The target is a WYL domain-containing protein from an unclassified Paenibacillus.

Target sequence: MNKYIGRVVEIIYLDRLGKVTQRKIEVRAIKGRVVRAYCLQQRAPRVFVIDRILAVAPIHFKAAAYR

Starting antibody Fv, with VH and VL each numbered sequentially: VH: EVQLQESGPGLVKPSQSLSLTCTVTGYSITGGTAWNWLRQLPGNKLEWMGYITSDGKTGYNPSLKRRISITRDTSKNQFFLQLNSVTTEDTATYYCAREGKNYNGFIDYWGQGTSVTVSS VL: DIQMTQTTSSLSASLGDRVTISCRASQDVAELVNWYQQKPDGTVKLLIYYADDLHSGVPSRFSGSGSGTDYSLTISNLDQDDIATYFCQQDLNTRLTFGGGTKLEIK

All structures and binding effects described here come from computation, not from measurement.

## Mutant 1: VH Glu99Trp and Gly105Phe

Both substitutions put large aromatic side chains into CDR-H3. The starting sequence has no reliably modelled binding mode, so neither original residue has assignable contacts. The pair is predicted to be deleterious. The mutant cannot be placed with confidence either, leaving no structural explanation.

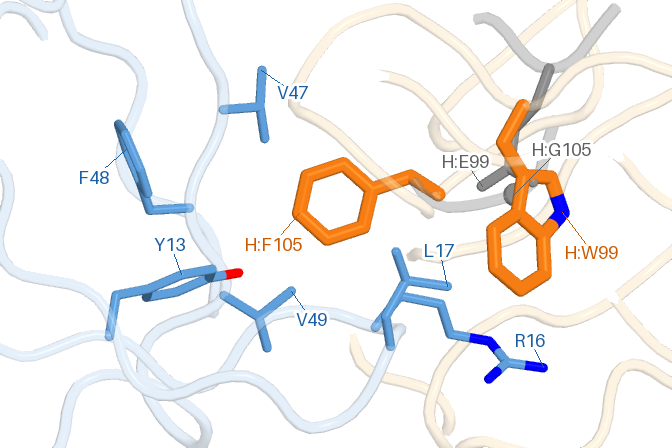
VH Glu99Trp and Gly105Phe with target Arg16, Leu17 and Val47; old side chains are gray, new ones orange and target residues blue. Each close-up shows one of several predicted models, with close polar atoms joined by dashes; only those that persist from model to model count as bonds in the text.

## Mutant 2: VL Leu32Val

This substitution shortens a hydrophobic CDR-L1 side chain whose contacts are undefined. Predicted affinity decreases. The binding mode remains uncertain, so the cause is unclear.

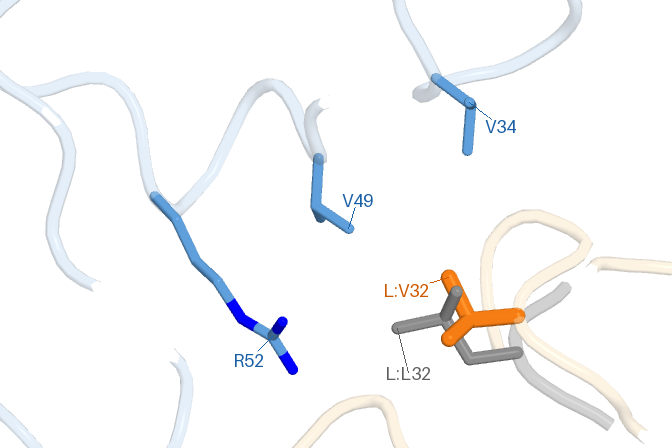
VL Leu32Val with target Val34, Val49 and Arg52.

## Mutant 3: VH Asn102Asp and Asn104Asp

Two CDR-H3 amides, neither with known contacts, become carboxylates of similar size. The change is predicted to be beneficial, and this mutant becomes the parent sequence.

A well-defined complex now emerges. VH Asp102 forms a salt bridge and a backbone hydrogen bond with target Arg23, and rests against both that residue and Gln42. VH Asp104 hydrogen-bonds to target Gln42 and lies against Arg46, forming a salt bridge. Negative charge probably suits these strand arginines, although the two contributions cannot be separated.

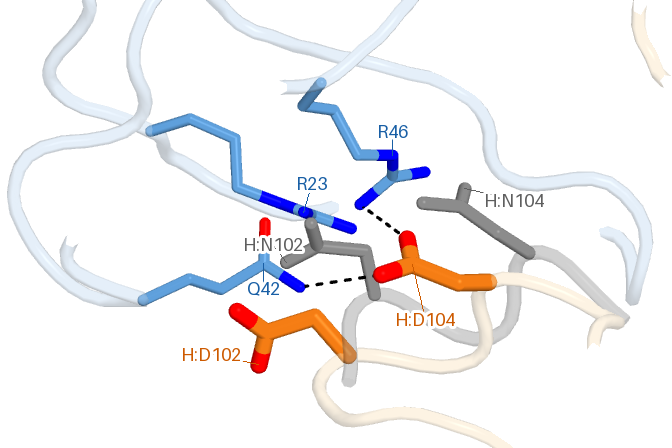
VH Asn102Asp and Asn104Asp with target Arg23, Gln42 and Arg46, the old binder overlaid on the new pose.

## Mutant 4: VL Tyr50Lys and Leu96Lys

In CDR-L2, Tyr50 lies against target Arg46 and Val47, hydrogen-bonds to Arg46 and makes a backbone hydrogen bond with Arg36. In CDR-L3, Leu96 touches target Arg16. With lysine at both positions, predicted affinity decreases sharply. The complex is no longer reliably modelled, plausibly because the added positive charges face arginines.

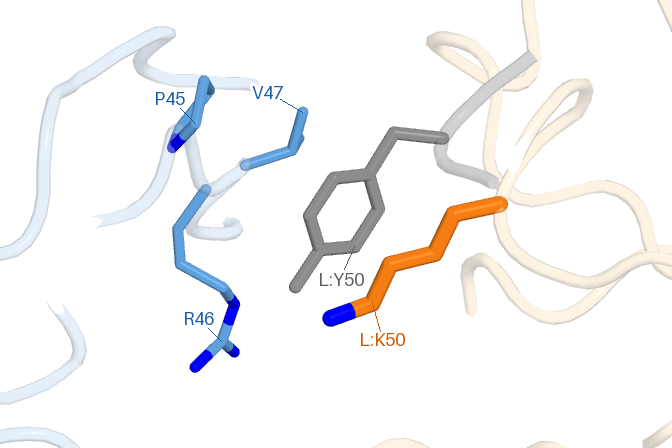
VL Tyr50Lys with target Pro45, Arg46 and Val47.

## Mutant 5: VH Glu99Pro

Proline replaces the CDR-H3 glutamate that forms a salt bridge with target Arg16, a loop residue. The substitution is predicted to be strongly deleterious, and the binding mode becomes uncertain. Proline both removes the charge and constrains the backbone, and either could be responsible.

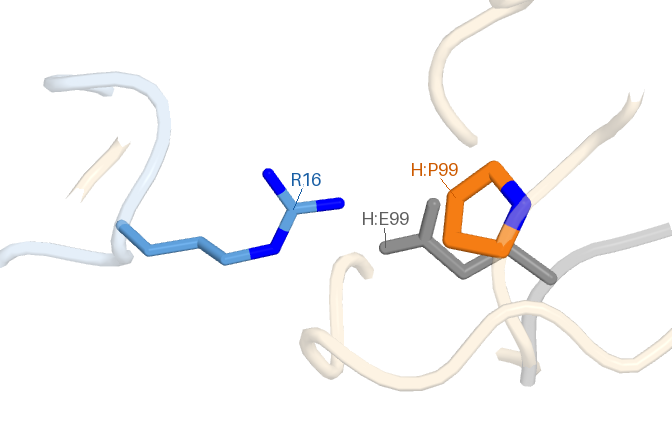
VH Glu99Pro with target Arg16.

## Mutant 6: VH Asp104Gly and VL Leu92Phe

VH Asp104 engages target Arg46 and Gln42, while VL Leu92 in CDR-L3 makes a backbone hydrogen bond with target Arg52, a helix residue. Together, the substitutions lower predicted affinity.

VL Phe92 keeps the backbone bond, but VH Gly104 makes no persistent contact. Elsewhere, VL Asp53 takes over from VL Glu31 in pairing with target Arg36, and VL Leu32 reaches target Val49. Losing the Asp104 salt bridge is the likelier cause, though it is not tested alone.

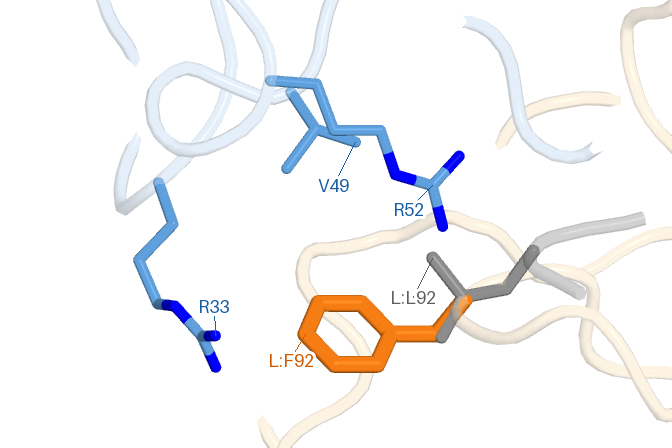
VL Leu92Phe with target Arg33, Val49 and Arg52.

## Mutant 7: VH Glu99Asp and Gly105Ala

These small changes shorten the acid paired with target Arg16 and add a methyl group to Gly105, which only grazes that arginine. The predicted effect is deleterious. No dependable pose remains; aspartate may be too short to reach its partner, or alanine may crowd the loop.

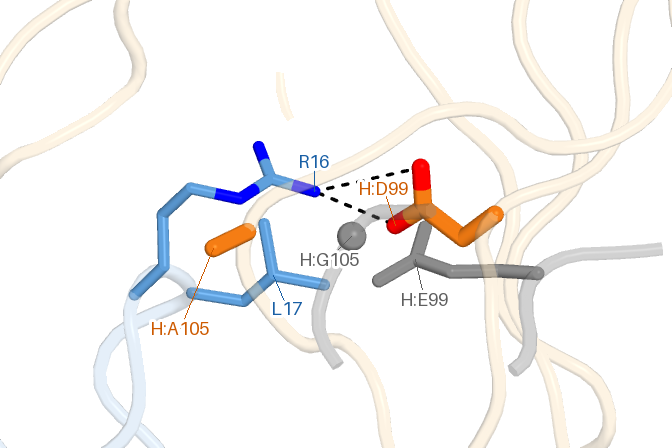
VH Glu99Asp and Gly105Ala with target Arg16 and Leu17.

## Mutant 8: VH Glu99Ile and Gly105Phe

The same two neighbours of target Arg16, one salt-bridged and one in marginal contact, become hydrophobic. Predicted affinity decreases.

VH Ile99 only brushes Arg16, while VH Phe105 settles against target Arg46. VL Thr94 exchanges its backbone hydrogen bond with Arg16 for packing, and VL Asp53 pairs with target Arg36. These gains apparently do not repay the lost polar interactions with Arg16.

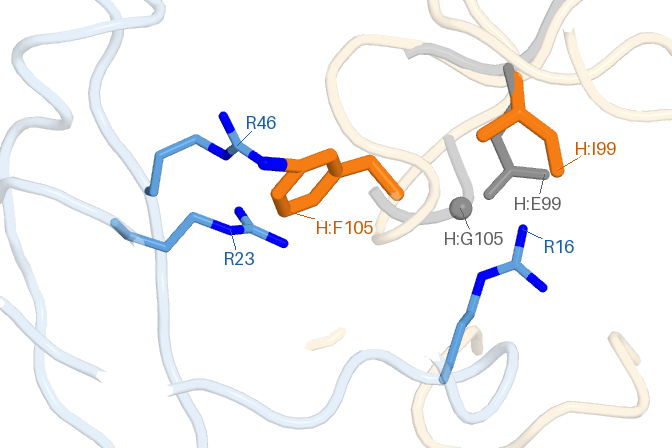
VH Glu99Ile and Gly105Phe with target Arg16, Arg23 and Arg46.

## Mutant 9: VL Leu32Phe and Asp52Ala

Leu32 sits against target Val47, and Asp52 in CDR-L2 forms a salt bridge with target Arg36. The double substitution is predicted to be deleterious.

VL Phe32 covers both target Val47 and Val49, but VL Ala52 makes no lasting contact, and VL Asp53 pairs with Arg36 instead. VH Lys101 loses its backbone hydrogen bond with target Gln42, and VL Leu96 leaves target Arg16. Either the missing acid or a shift caused by the larger ring could account for the result.

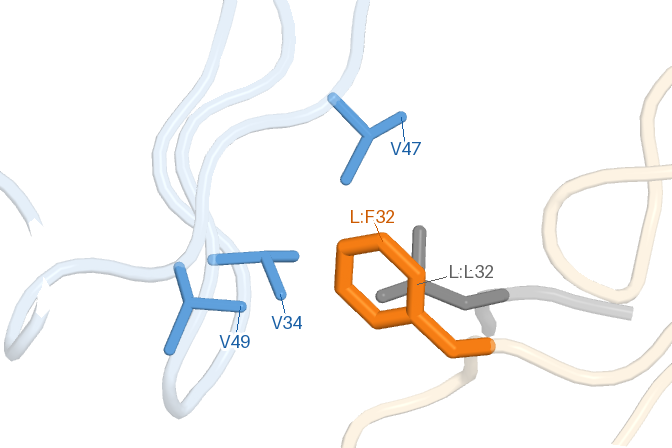
VL Leu32Phe with target Val34, Val47 and Val49.

## Mutant 10: VL Leu92Asp

An acid replaces the leucine that makes a backbone hydrogen bond with target Arg52. Predicted affinity drops steeply, and the complex loses its defined pose. The contacts do not explain why, but a nearby arginine is evidently not enough to make an acid favorable.

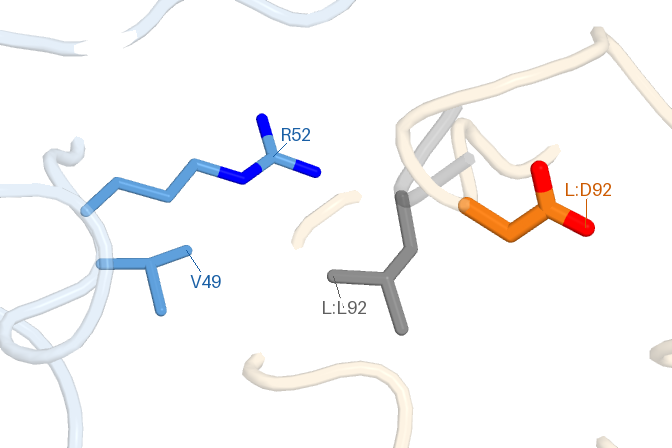
VL Leu92Asp with target Val49 and Arg52.

## Mutant 11: VH Asp102Gln and VL Thr94Ser

VH Asp102 is salt-bridged to target Arg23 and touches Gln42, while VL Thr94 in CDR-L3 makes a backbone hydrogen bond with target Arg16. The combination is predicted to be neutral, and the parent sequence is retained.

VH Gln102 gives up Arg23 but hydrogen-bonds to Gln42 and stays against it. VL Ser94 preserves the backbone bond. Packing is lost between VH Tyr103 and target Asp15, and between VL Leu96 and Arg16. The Arg23 salt bridge thus seems replaceable here, perhaps through the new hydrogen bond.

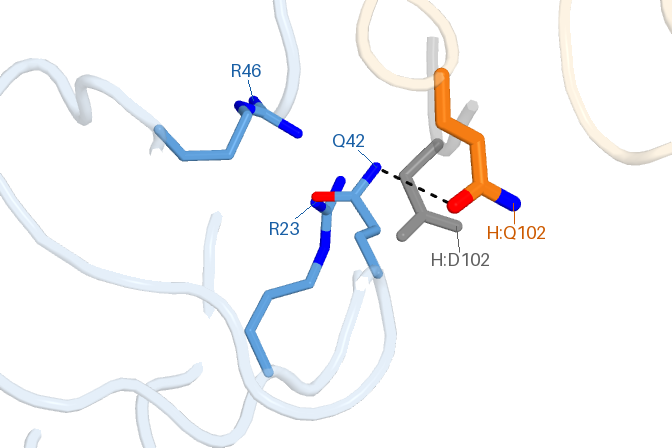
VH Asp102Gln with target Arg23, Gln42 and Arg46.

## Mutant 12: VH Glu99Asp and Gly105Phe

Aspartate again replaces the salt-bridge partner of target Arg16, now with phenylalanine in place of the glycine that skims it. This pair is predicted to be strongly deleterious, with no reliable pose. The penalty exceeds that of mutant 7, which differs only in having Ala105, suggesting that bulk there is poorly tolerated alongside Asp99.

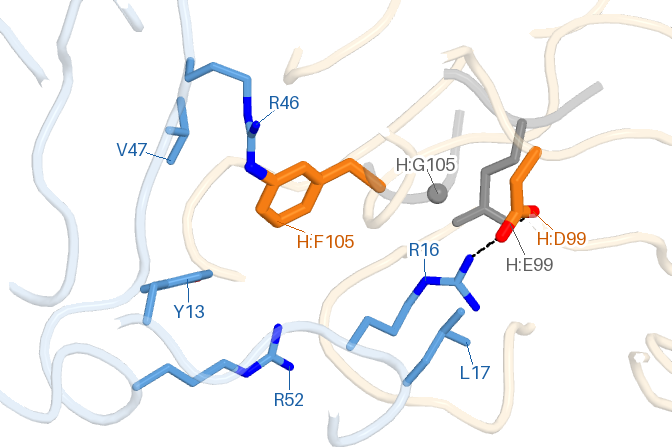
VH Glu99Asp and Gly105Phe with target Arg16, Leu17 and Arg46.

## Mutant 13: VH Tyr103Gly

This substitution removes a CDR-H3 ring that lies against target Asp15 and Leu17. Predicted affinity increases substantially, and the mutant becomes the parent sequence.

VH Gly103 makes a backbone hydrogen bond with target Arg16. VH Lys101 shifts from target Gln42 to Arg46, and VH Asp102 gains a backbone hydrogen bond with Arg46 while losing its packing against Arg23 and Gln42. VL Asp53 also pairs with target Arg36. A small, flexible residue probably lets the loop settle into a better fit.

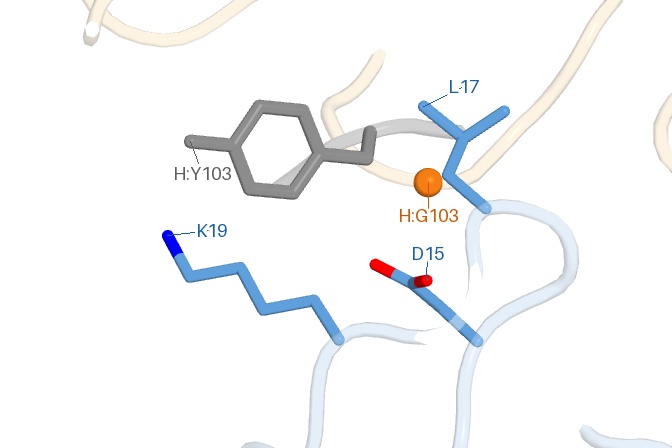
VH Tyr103Gly with target Asp15, Leu17 and Lys19.

## Mutant 14: VH Asp102Asn and Gly103Tyr

Both positions revert to their starting residues. In the parent sequence, Asp102 forms salt bridges with target Arg23 and Arg46 and hydrogen-bonds to Gln42, while Gly103 has its backbone bond with Arg16. Predicted affinity decreases markedly.

VH Asn102 still touches Arg23 and bonds to Gln42, but forms no salt bridges. VH Tyr103 returns to target Asp15 and Leu17 without the Arg16 bond. Given mutant 13, the tyrosine probably explains much of the loss.

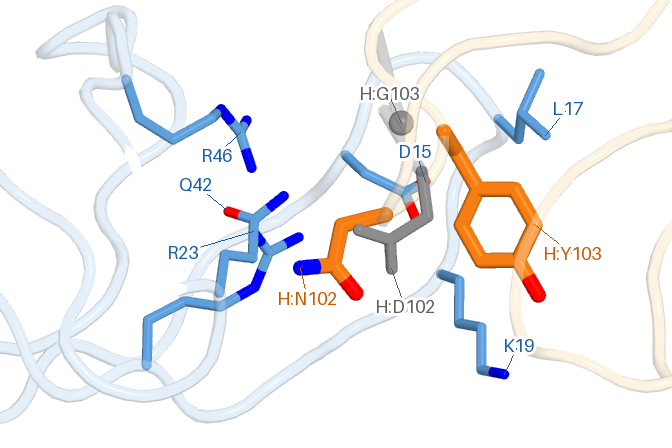
VH Asp102Asn and Gly103Tyr with target Asp15, Leu17, Arg23, Gln42 and Arg46.

## Mutant 15: VL Tyr50His and Asp52Glu

In CDR-L2, Tyr50 contacts target Arg36, Arg46 and Val47, and Asp52 is salt-bridged to Arg36. The pair of substitutions is predicted to be beneficial and is carried forward.

VL His50 keeps the backbone hydrogen bond with Arg36 and the contact with Val47, but releases Arg46. VL Glu52 retains the salt bridge and also lies along Arg36. VH Phe106 now meets Arg46 as VH Lys101 leaves it, and the backbone bond of VH Asp102 moves to target Arg23. The longer acid may fit better, or the smaller ring may make room; neither is tested alone.

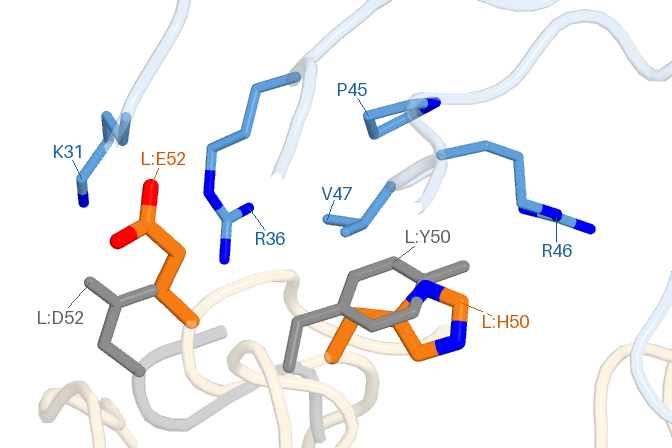
VL Tyr50His and Asp52Glu with target Lys31, Arg36, Pro45, Arg46 and Val47.

## What the predictions favor

Mutant 15 is the best design overall, with a confidently modelled interface and far higher predicted affinity than the start. It carries VH Asn102Asp, Tyr103Gly and Asn104Asp, plus VL Tyr50His and Asp52Glu.

Final sequence: VH: EVQLQESGPGLVKPSQSLSLTCTVTGYSITGGTAWNWLRQLPGNKLEWMGYITSDGKTGYNPSLKRRISITRDTSKNQFFLQLNSVTTEDTATYYCAREGKDGDGFIDYWGQGTSVTVSS VL: DIQMTQTTSSLSASLGDRVTISCRASQDVAELVNWYQQKPDGTVKLLIYHAEDLHSGVPSRFSGSGSGTDYSLTISNLDQDDIATYFCQQDLNTRLTFGGGTKLEIK

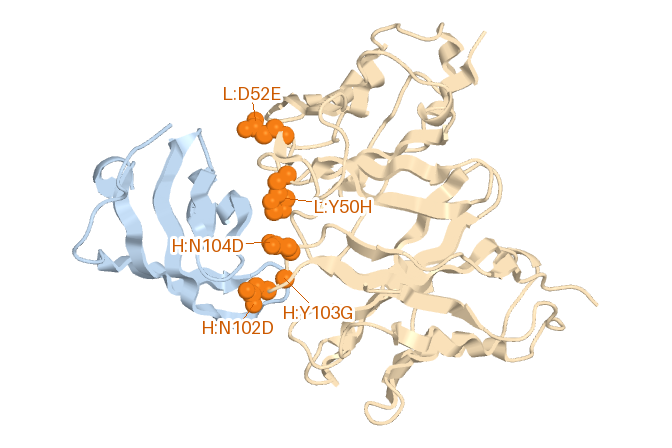
The final complex, with the target pale blue, the binder pale orange and side chains that differ from the start shown as orange spheres.

The predictions favor well-placed acids against this arginine-rich surface. In CDR-H3, these are VH Glu99 for target Arg16 and VH Asp104 for target Arg46. VH 102 suits a polar residue that reaches target Gln42, while VH 103 favors glycine over tyrosine. In VL, Glu31, Glu52 and Asp53 surround target Arg36, with Glu31 also reaching Lys31 and Asp28 pairing with Arg33.

Uncharged residues complete the modelled interface. VL Leu32 and His50 cover target Val47, VL Tyr49 meets Pro45, VH Tyr51 meets Leu17, and VH Phe106 meets Arg46. VL 92 to 94 make backbone hydrogen bonds with target Arg52 and Arg16.

The predictions argue against replacing VH Glu99, enlarging VH Gly105, removing the acids at VH 104 or VL 52, and placing lysines at VL 50 and 96, although most of this evidence comes from paired substitutions. They also disfavor aspartate at VL 92, so negative charge appears useful only where the geometry suits it.